Student: One arginine on this target, a bacterial DNA-binding regulator of the ArsR family, meets three consecutive residues of the starting nanobody's CDR3 loop.

The target is: MQDHDIAHALAALGHEARLGVFRLLVRAGKDGLTVGEIGTHMGLPPSTLAHHLGTLVDAGLVVQERHGRKIVNRAHYAAVRRTLAFLTDECCVGVTLTQEDAA

The starting binder is: ELQLVESGGGLVQAGGSLTVSCAASGFTLSRFVMGWSRQAPGKERELVAAILSSGRTFYADTVKGRFTISRDNAKNTLYLQMNSLKPEDTAMYYCAKFVVRALDIDIYWGQGTQVTVSG

In silico complex, binder last:
């Protein structure tokens, strides 16, 4: 995984409103949500939300797909899992990680 | 209890340097992704630097080459060394702890320290 990709994901998630959009999409599951549905839940104007979604798409954390007349936004679960696993320093197979989480 | 206390902010002239610090308590900072974010007046908070548990560092393009994130594990303290400061670096700087999970991330912020770059 490239350093640029990790920095991009951290920057994308290191914004309070954008993290909220990301969390909502993760909770929505494989069905995803339209921009209108996200806007209703978040209380955000469509233009602001489109910017946040664009940032998340550029970071590879969200995918957009056309379903009929609507565009549906989904969390990219495989990419999210891979990125977040890398951030926990579990990328190095030959090293036993500490049990910090058990404390 | 988890605490992040930033210090070291102040007024500095353009082209100058400043180091801000973040004293962490209630957890071992070297075991987490830590970072610095900033919020300029009228703008949204943006991440400027991060350091992983491994010590690997990441920077926003706007500060790369000028800012250095580091930590002192014995003091449980995070630092941001800022060189070649510009007026656009004026912002409240926040220390951040990232708690990363399989499909989520929680972010804990300090109260911030003000950096003002004049003229």
């Amino acid at each position: 995984m490239q350093d640029h990709d990790i920095a991009h994901a951290l920057a994308a998630l290191g914004h309070e409103a954008r993290l909220g959009v990301f969390r909502l999409l993760v909770r929505a599951g494989k069905d995803g949500l339209t921009v209108g549905e996200i806007g209703t839940h978040m209380g955000l104007p469509p233009s602001t939300l489109a910017h946040h979604l664009g940032t998340l798409v550029d970071a590879g954390l969200v995918v957009q797909e056309r379903h009929g007349r609507k565009i549906v936004n989904r969390a990219h679960y495989a990419a999210v899992r891979r990125t977040l696993a890398f951030l926990t320093d579990e990328c190095c197979v030959g090293v036993t990680l500490t049990q910090e989480d058990a404390a | 209890e988890l605490q992040l206390v930033e210090s070291g902010g102040g007024l500095v002239q353009a082209g100058g340097s400043l180091t801000v610090s973040c004293a962490a308590s209630g957890f071992t900072l070297s075991r987490f992704v830590m970072g610095w974010s900033r919020q300029a007046p009228g703008k949204e908070r943006e991440l400027v630097a991060a350091i992983l548990s491994s010590g690997r560092t990441f920077y926003a393009d706007t500060v790369k080459g000028r800012f250095t994130i580091s930590r002192d594990n014995a003091k449980n303290t995070l630092y941001l060394q800022m060189n070649s400061l510009k007026p656009e670096d004026t912002a409240m700087y926040y220390c951040a702890k990232f708690v990363v999970r399989a499909l989520d991330i929680d972010i804990y912020w300090g109260q911030g320290t003000q950096v003002t770059v004049s003229g």

Tutor: That is the target's Arg23. Both chains are numbered sequentially, with no antibody scheme. Every structure and binding outcome here is computed, not measured. Each candidate is built on the running best, initially the starting design, and compared with it.

Student: The binder's Asp106 forms a salt bridge with that arginine, and its Ile107 rests against the target's Gly14 and Leu19. With Asp106 to Gly and Ile107 to Leu, is predicted binding weaker or stronger?

Tutor: Much weaker. No reliable pose emerges. Losing the charge pair may matter, but the two swaps cannot be separated here.

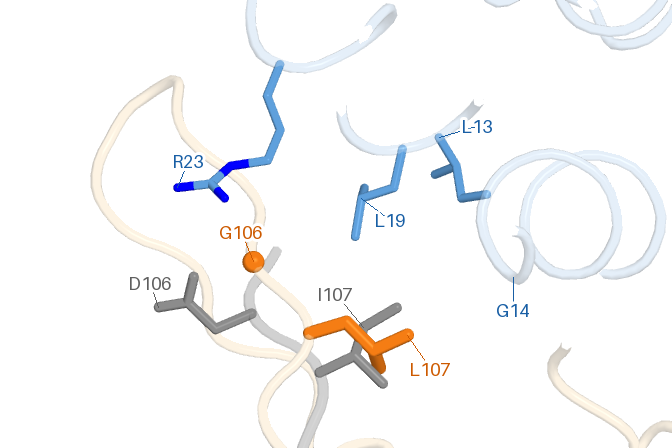
Asp106 to Gly and Ile107 to Leu, old side chains gray and new ones orange, with the target's Gly14, Leu19 and Arg23 in blue. These views use one predicted model apiece and draw its polar contacts as dashes; the text counts only contacts that most of the models share.

Student: Phe98 in CDR3 contacts the target's Leu10. Does Phe98 to Val tend to improve or spoil binding?

Tutor: It is predicted to spoil it badly, leaving the binder's placement uncertain. Valine is probably too short to fill the ring's space.

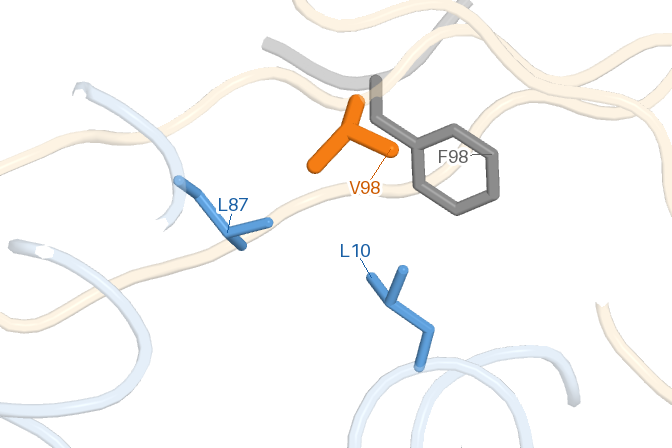
Phe98 to Val, near the target's Leu10 and Leu87.

Student: Phe58 in CDR2 lies against the target's Asp3, Ile6 and Ala7, and Val100 in CDR3 against the target's Leu84 and Leu87. Can Phe58 to Ile with Val100 to Tyr be regarded as beneficial?

Tutor: No, it is highly detrimental in the prediction, with no convincing complex. Tyrosine may crowd the leucines, though either swap could be responsible.

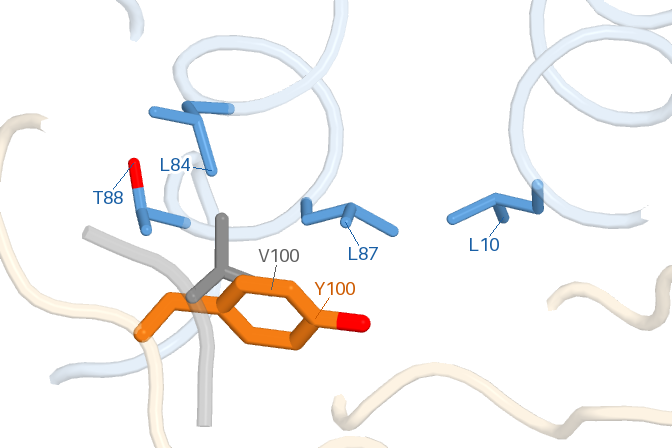
Val100 to Tyr, near the target's Leu10, Leu84 and Leu87.

Student: At those same contacts, is binding better after Phe58 to Lys and Val100 to Leu, or not?

Tutor: It is predicted to be far worse, and no dependable pose is found. Charge beside nonpolar residues or extra bulk at position 100 could explain it.

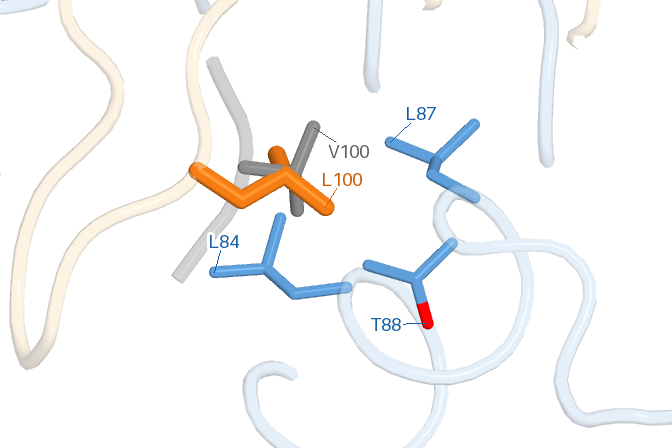
Val100 to Leu, laid onto the earlier design's pose beside the target's Leu84, Leu87 and Thr88.

Student: Ile105 in CDR3 touches the target's Leu13 and Leu19, and its backbone hydrogen-bonds to Arg23. Take Ile105 to Leu with Val100 to Phe, beside the target's Leu84 and Leu87. Does that hurt?

Tutor: Yes, the pair hurts modelled binding. Leu105 keeps those contacts, Phe100 adds the target's Leu10 and Thr88, and the binder's Phe32 reaches the target's Cys91. But the binder's Phe98 loses Leu10, so the new ring may be displacing a neighbour.

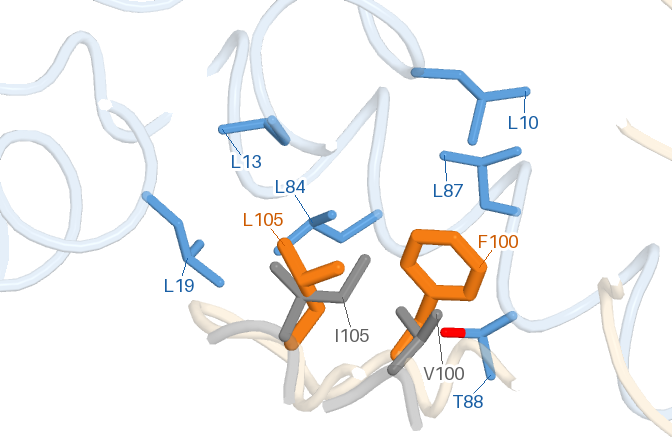
Val100 to Phe and Ile105 to Leu, among the target's Leu10, Leu13, Leu19, Leu84 and Leu87.

Student: Val33 in CDR1 only grazes the target's Leu10 and Leu87. Weaker or stronger with Val33 to Thr?

Tutor: Far weaker, by prediction, with no settled placement. Threonine is about valine's size, which suggests that its hydroxyl is unwelcome among these leucines.

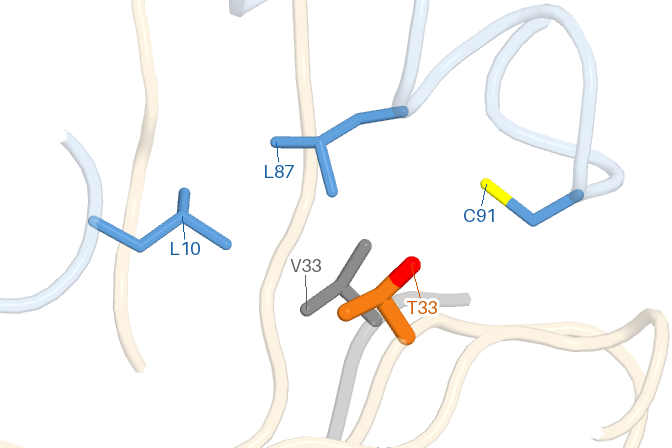
Val33 to Thr, near the target's Leu10, Leu87 and Cys91.

Student: Does Ile105 to Leu alone, against the target's Leu13 and Leu19, tend to improve or spoil binding?

Tutor: It tends to spoil computed binding. Leu105 keeps Leu13 and the backbone bond but loses Leu19, and the binder's Phe58 loses the target's Asp3. Where the side chain branches seems to matter.

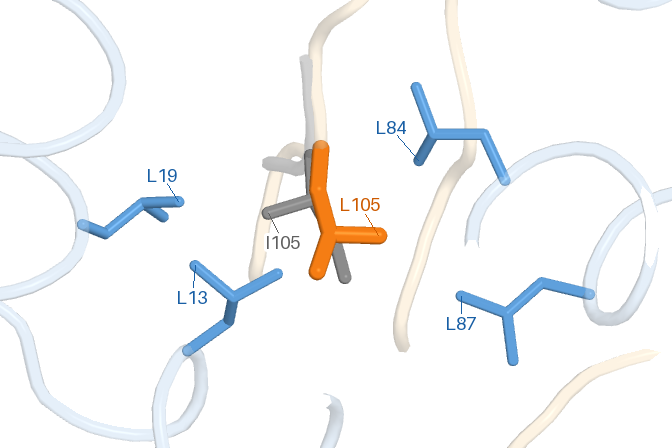
Ile105 to Leu, near the target's Leu13, Leu19, Leu84 and Leu87.

Student: Can Asp106 to Tyr, at the salt bridge to the target's Arg23, be considered beneficial?

Tutor: No, it is predicted to be very detrimental, and the pose becomes unreliable. This swap stands alone, strengthening the inference that the negative charge matters.

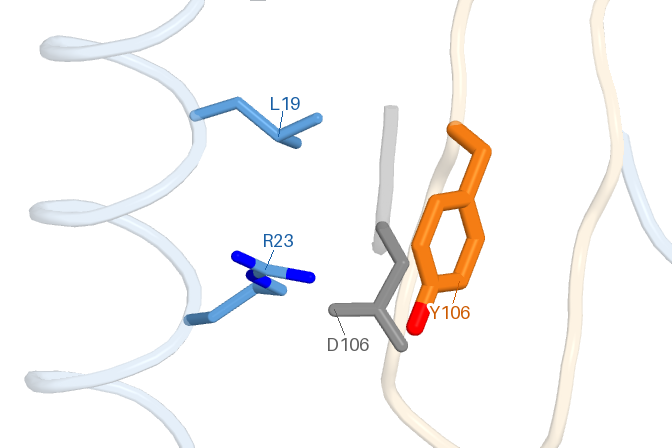
Asp106 to Tyr, near the target's Leu19 and Arg23.

Student: The binder's Ile107 covers the target's Gly14 and Leu19. Is binding better after Ile107 to Thr, or not?

Tutor: It is expected to be much worse, with no credible arrangement of the two proteins. A smaller, more polar side chain probably covers that nonpolar patch poorly.

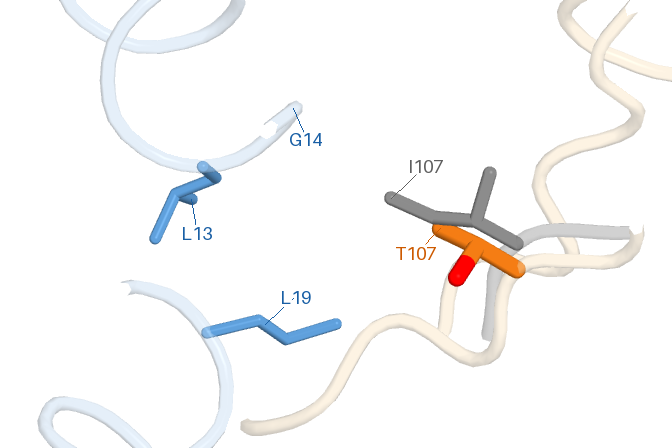
Ile107 to Thr, near the target's Leu13, Gly14 and Leu19.

Student: Arg31 and Phe32 in CDR1 have no consistent contact with the target. Does Arg31 to Ser with Phe32 to Leu hurt?

Tutor: Yes, it hurts predicted binding. Ser31 brushes the target's Cys91 and Cys92, Leu32 finds no regular partner, and the binder's Ile105 loses the target's Leu19. The effect may be indirect, as the local contacts do not explain it.

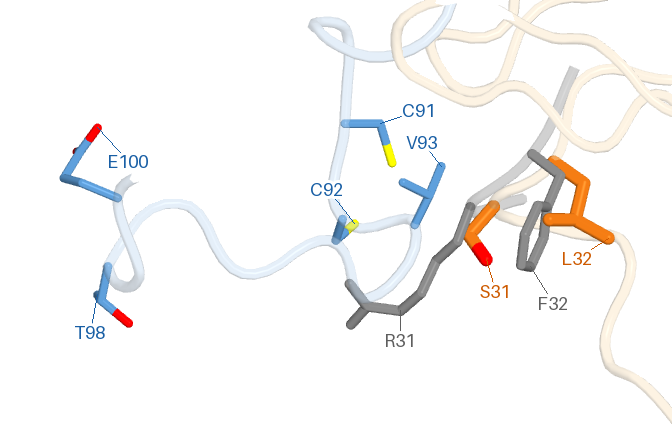
Arg31 to Ser and Phe32 to Leu, near the target's Cys91, Cys92 and Val93.

Student: Leu103 in CDR3 nestles against the target's Val26, Tyr77 and Arg81. Weaker or stronger with Leu103 to Gln?

Tutor: Much weaker, as modelled, and no trustworthy pose remains. A polar amide probably suits this largely nonpolar pocket poorly.

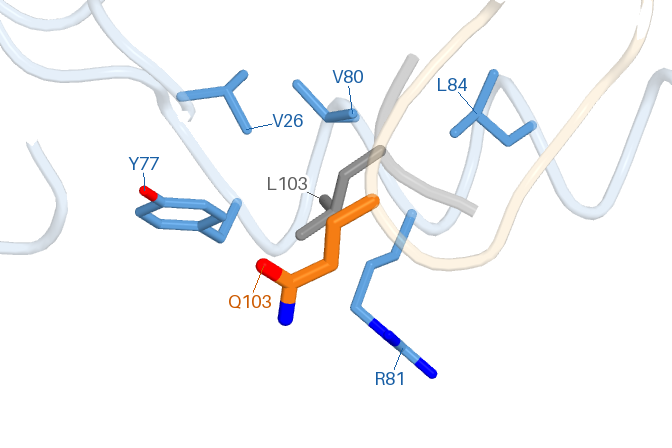
Leu103 to Gln, near the target's Val26, Tyr77, Val80 and Arg81.

Student: Arg56 in CDR2 makes a salt bridge with the target's Asp3, while the binder's Phe58 touches Asp3, Ile6 and Ala7. Do Arg56 to Lys and Phe58 to Lys tend to improve or spoil binding?

Tutor: Together they spoil predicted binding severely, leaving the complex ill defined. Both candidates with Lys58 fare badly, hinting that charge is unwelcome there, but neither isolates it.

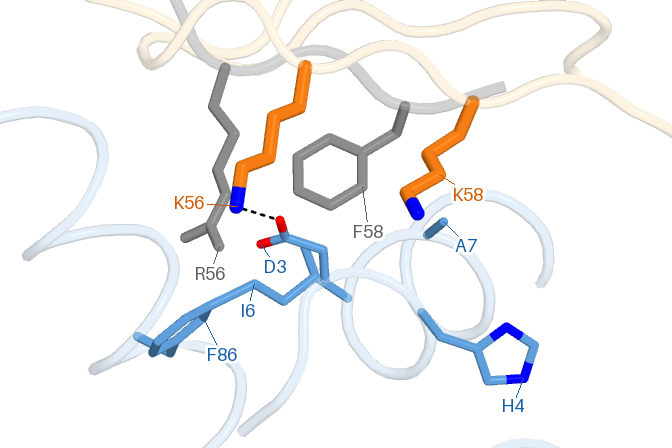
Arg56 to Lys and Phe58 to Lys, near the target's Asp3, Ile6 and Ala7.

Student: Take Val33 to Met, at its light contact with the target's Leu10 and Leu87, plus Ile107 to Leu, over the target's Gly14 and Leu19. Is that beneficial?

Tutor: No, it is computed to be detrimental. Met33 presses against Leu10 and Leu87, but Leu107 keeps only Leu19. Neighbours shift too: the binder's Leu47 gains Gly14, while its Phe98 loses Leu10. Either swap might be disturbing the fit.

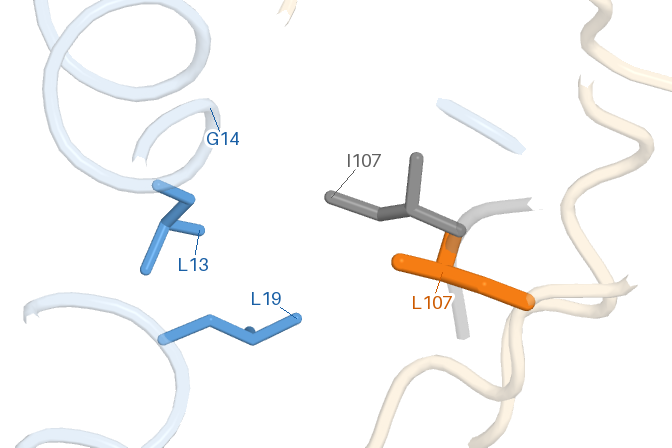
Ile107 to Leu, near the target's Leu13, Gly14 and Leu19.

Student: Neither Arg31 in CDR1 nor Ser54 in CDR2 holds a lasting target contact. Is binding better after Arg31 to Asn and Ser54 to Lys, or not?

Tutor: Better, yes, by prediction, and both swaps enter the running best. Asn31 has no regular partner, and Lys54 just reaches the target's Asp89. Opposite charges may attract there, but so faint a contact explains little, and neither swap can take the credit alone.

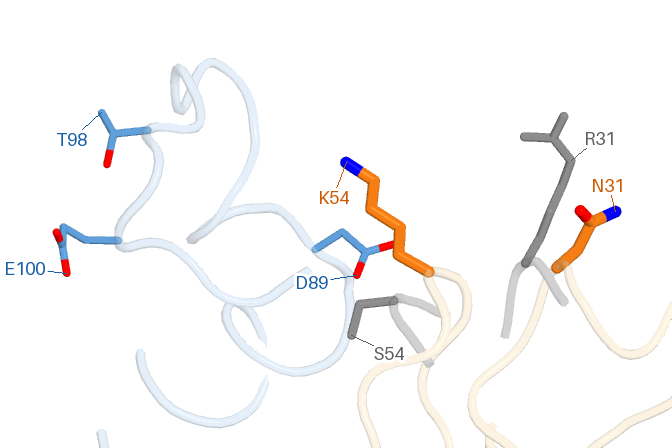
Arg31 to Asn and Ser54 to Lys, near the target's Asp89, Thr98 and Glu100.

Student: Does Lys54 to His, at that light contact with the target's Asp89, hurt?

Tutor: Yes, it hurts modelled binding, so lysine stays. His54 sits more firmly against Asp89, yet the binder's Asp104 and Ile107 lose their snug contacts with the target's Arg23 and Gly14, respectively. Positive charge may count for more here than closeness.

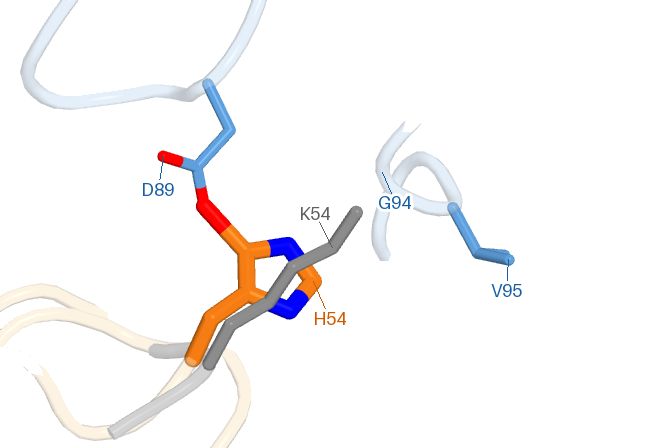
Lys54 to His, near the target's Asp89, Gly94 and Val95.

Student: In the running best, Phe58 touches the target's Asp3 and Ile6. Weaker or stronger with Phe58 to Val?

Tutor: Stronger in the prediction, and the swap is carried forward. Val58 keeps both contacts and adds the target's Ala7. The binder's Val33, Leu47 and Leu52 also settle against the target's Leu10, Ala7 and Ile6, respectively. A compact nonpolar side chain may let this whole helix sit closer. The earlier Ile58 comes paired with Tyr100, so it does not test that idea.

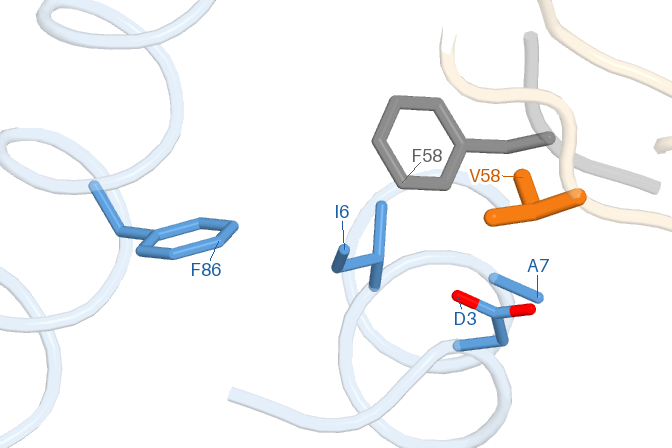
Phe58 to Val, near the target's Asp3, Ile6 and Ala7.

Student: Asp104 in CDR3 leans on the target's Arg23 and forms a salt bridge with it. Does Asp104 to Gln tend to improve or spoil binding?

Tutor: It is expected to spoil it greatly. Gln104 touches the target's Arg23 and Val26 and hydrogen-bonds to the arginine's backbone, but the salt bridge is gone, as are the recent gains at the binder's Val33 and Leu52. Neutral contacts apparently cannot replace the charge pair.

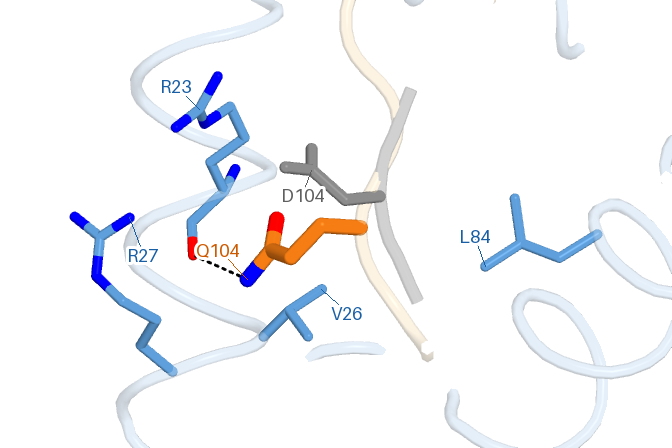
Asp104 to Gln, near the target's Arg23, Val26 and Arg27.

Student: The binder's Asn31 now shares a backbone hydrogen bond with the target's Cys92. Ser53 in CDR2 shares one with the target's Glu90 and touches Cys91. Can Asn31 to Ile with Ser53 to Tyr be regarded as beneficial?

Tutor: No, it is predicted to be detrimental. Neither new residue keeps a consistent contact, and the binder's Val33 loses the target's Leu10. Bulkier side chains may hold the backbones apart, though the blame cannot be divided.

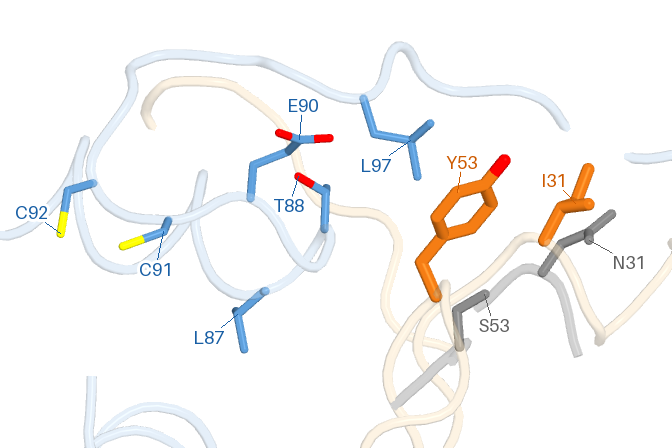
Asn31 to Ile and Ser53 to Tyr, near the target's Glu90, Cys91 and Cys92.

Student: Consider Asn31 to Tyr, at that bond to the target's Cys92, with Ile105 to Leu, against the target's Leu13 and Leu19. Is binding better, or not?

Tutor: No, modelled binding is worse. Tyr31 trades the bond for contact with the target's Gln99, and the binder's Ser53 gains a hydrogen bond to the backbone of the target's Cys91. Leu105 keeps its bond to Arg23 but loses both leucines. Since Leu105 also fares worse alone, it probably contributes.

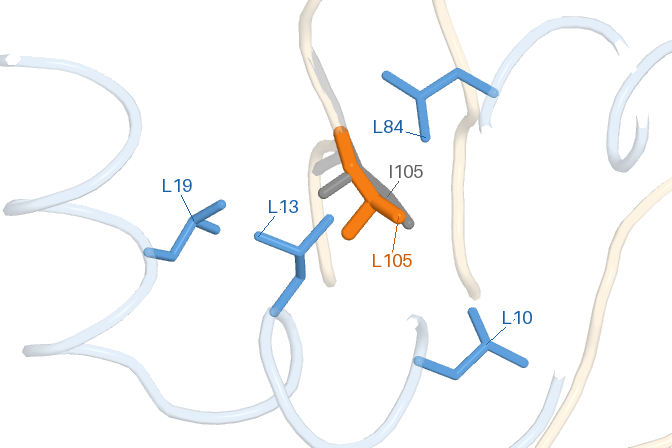
Ile105 to Leu, near the target's Leu10, Leu13 and Leu19.

Student: Which design is best overall?

Tutor: The one carrying Arg31 to Asn, Ser54 to Lys and Phe58 to Val. It is predicted to bind far better than the start, with a confidently modelled interface.

Its sequence is: ELQLVESGGGLVQAGGSLTVSCAASGFTLSNFVMGWSRQAPGKERELVAAILSKGRTVYADTVKGRFTISRDNAKNTLYLQMNSLKPEDTAMYYCAKFVVRALDIDIYWGQGTQVTVSG

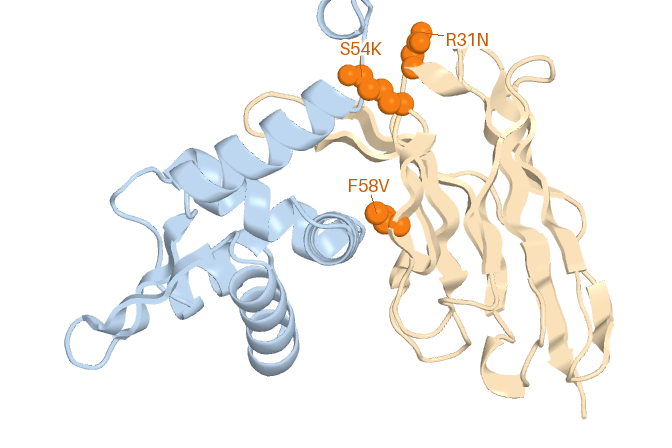
The final complex, target pale blue and binder pale orange, with the binder's Asn31, Lys54 and Val58 side chains as orange spheres.

Student: So what does this target want from a binder?

Tutor: The predictions favor two acidic side chains, the binder's Asp104 and Asp106, paired with the target's Arg23. Around them they favor closely fitted nonpolar residues: the binder's Val33 and Phe98 on the target's Leu10, Val100 on its Leu84 and Leu87, Leu103 on its Tyr77 and Val80, and Ile105 and Ile107 around its Leu19.

In CDR2 they favor a compact valine at 58, near Arg56 and its salt bridge to the target's Asp3. The binder's Asn31, Ser53 and Lys54 complete the best model with hydrogen bonds to the target's backbone between Asp89 and Cys92.

They argue against removing either acid, putting polar groups at binder positions 33, 103 or 107, shrinking Phe98, or replacing Ile105 with leucine. Extra bulk at 100 and lysine at 58 also look unpromising, though each appears only alongside other swaps.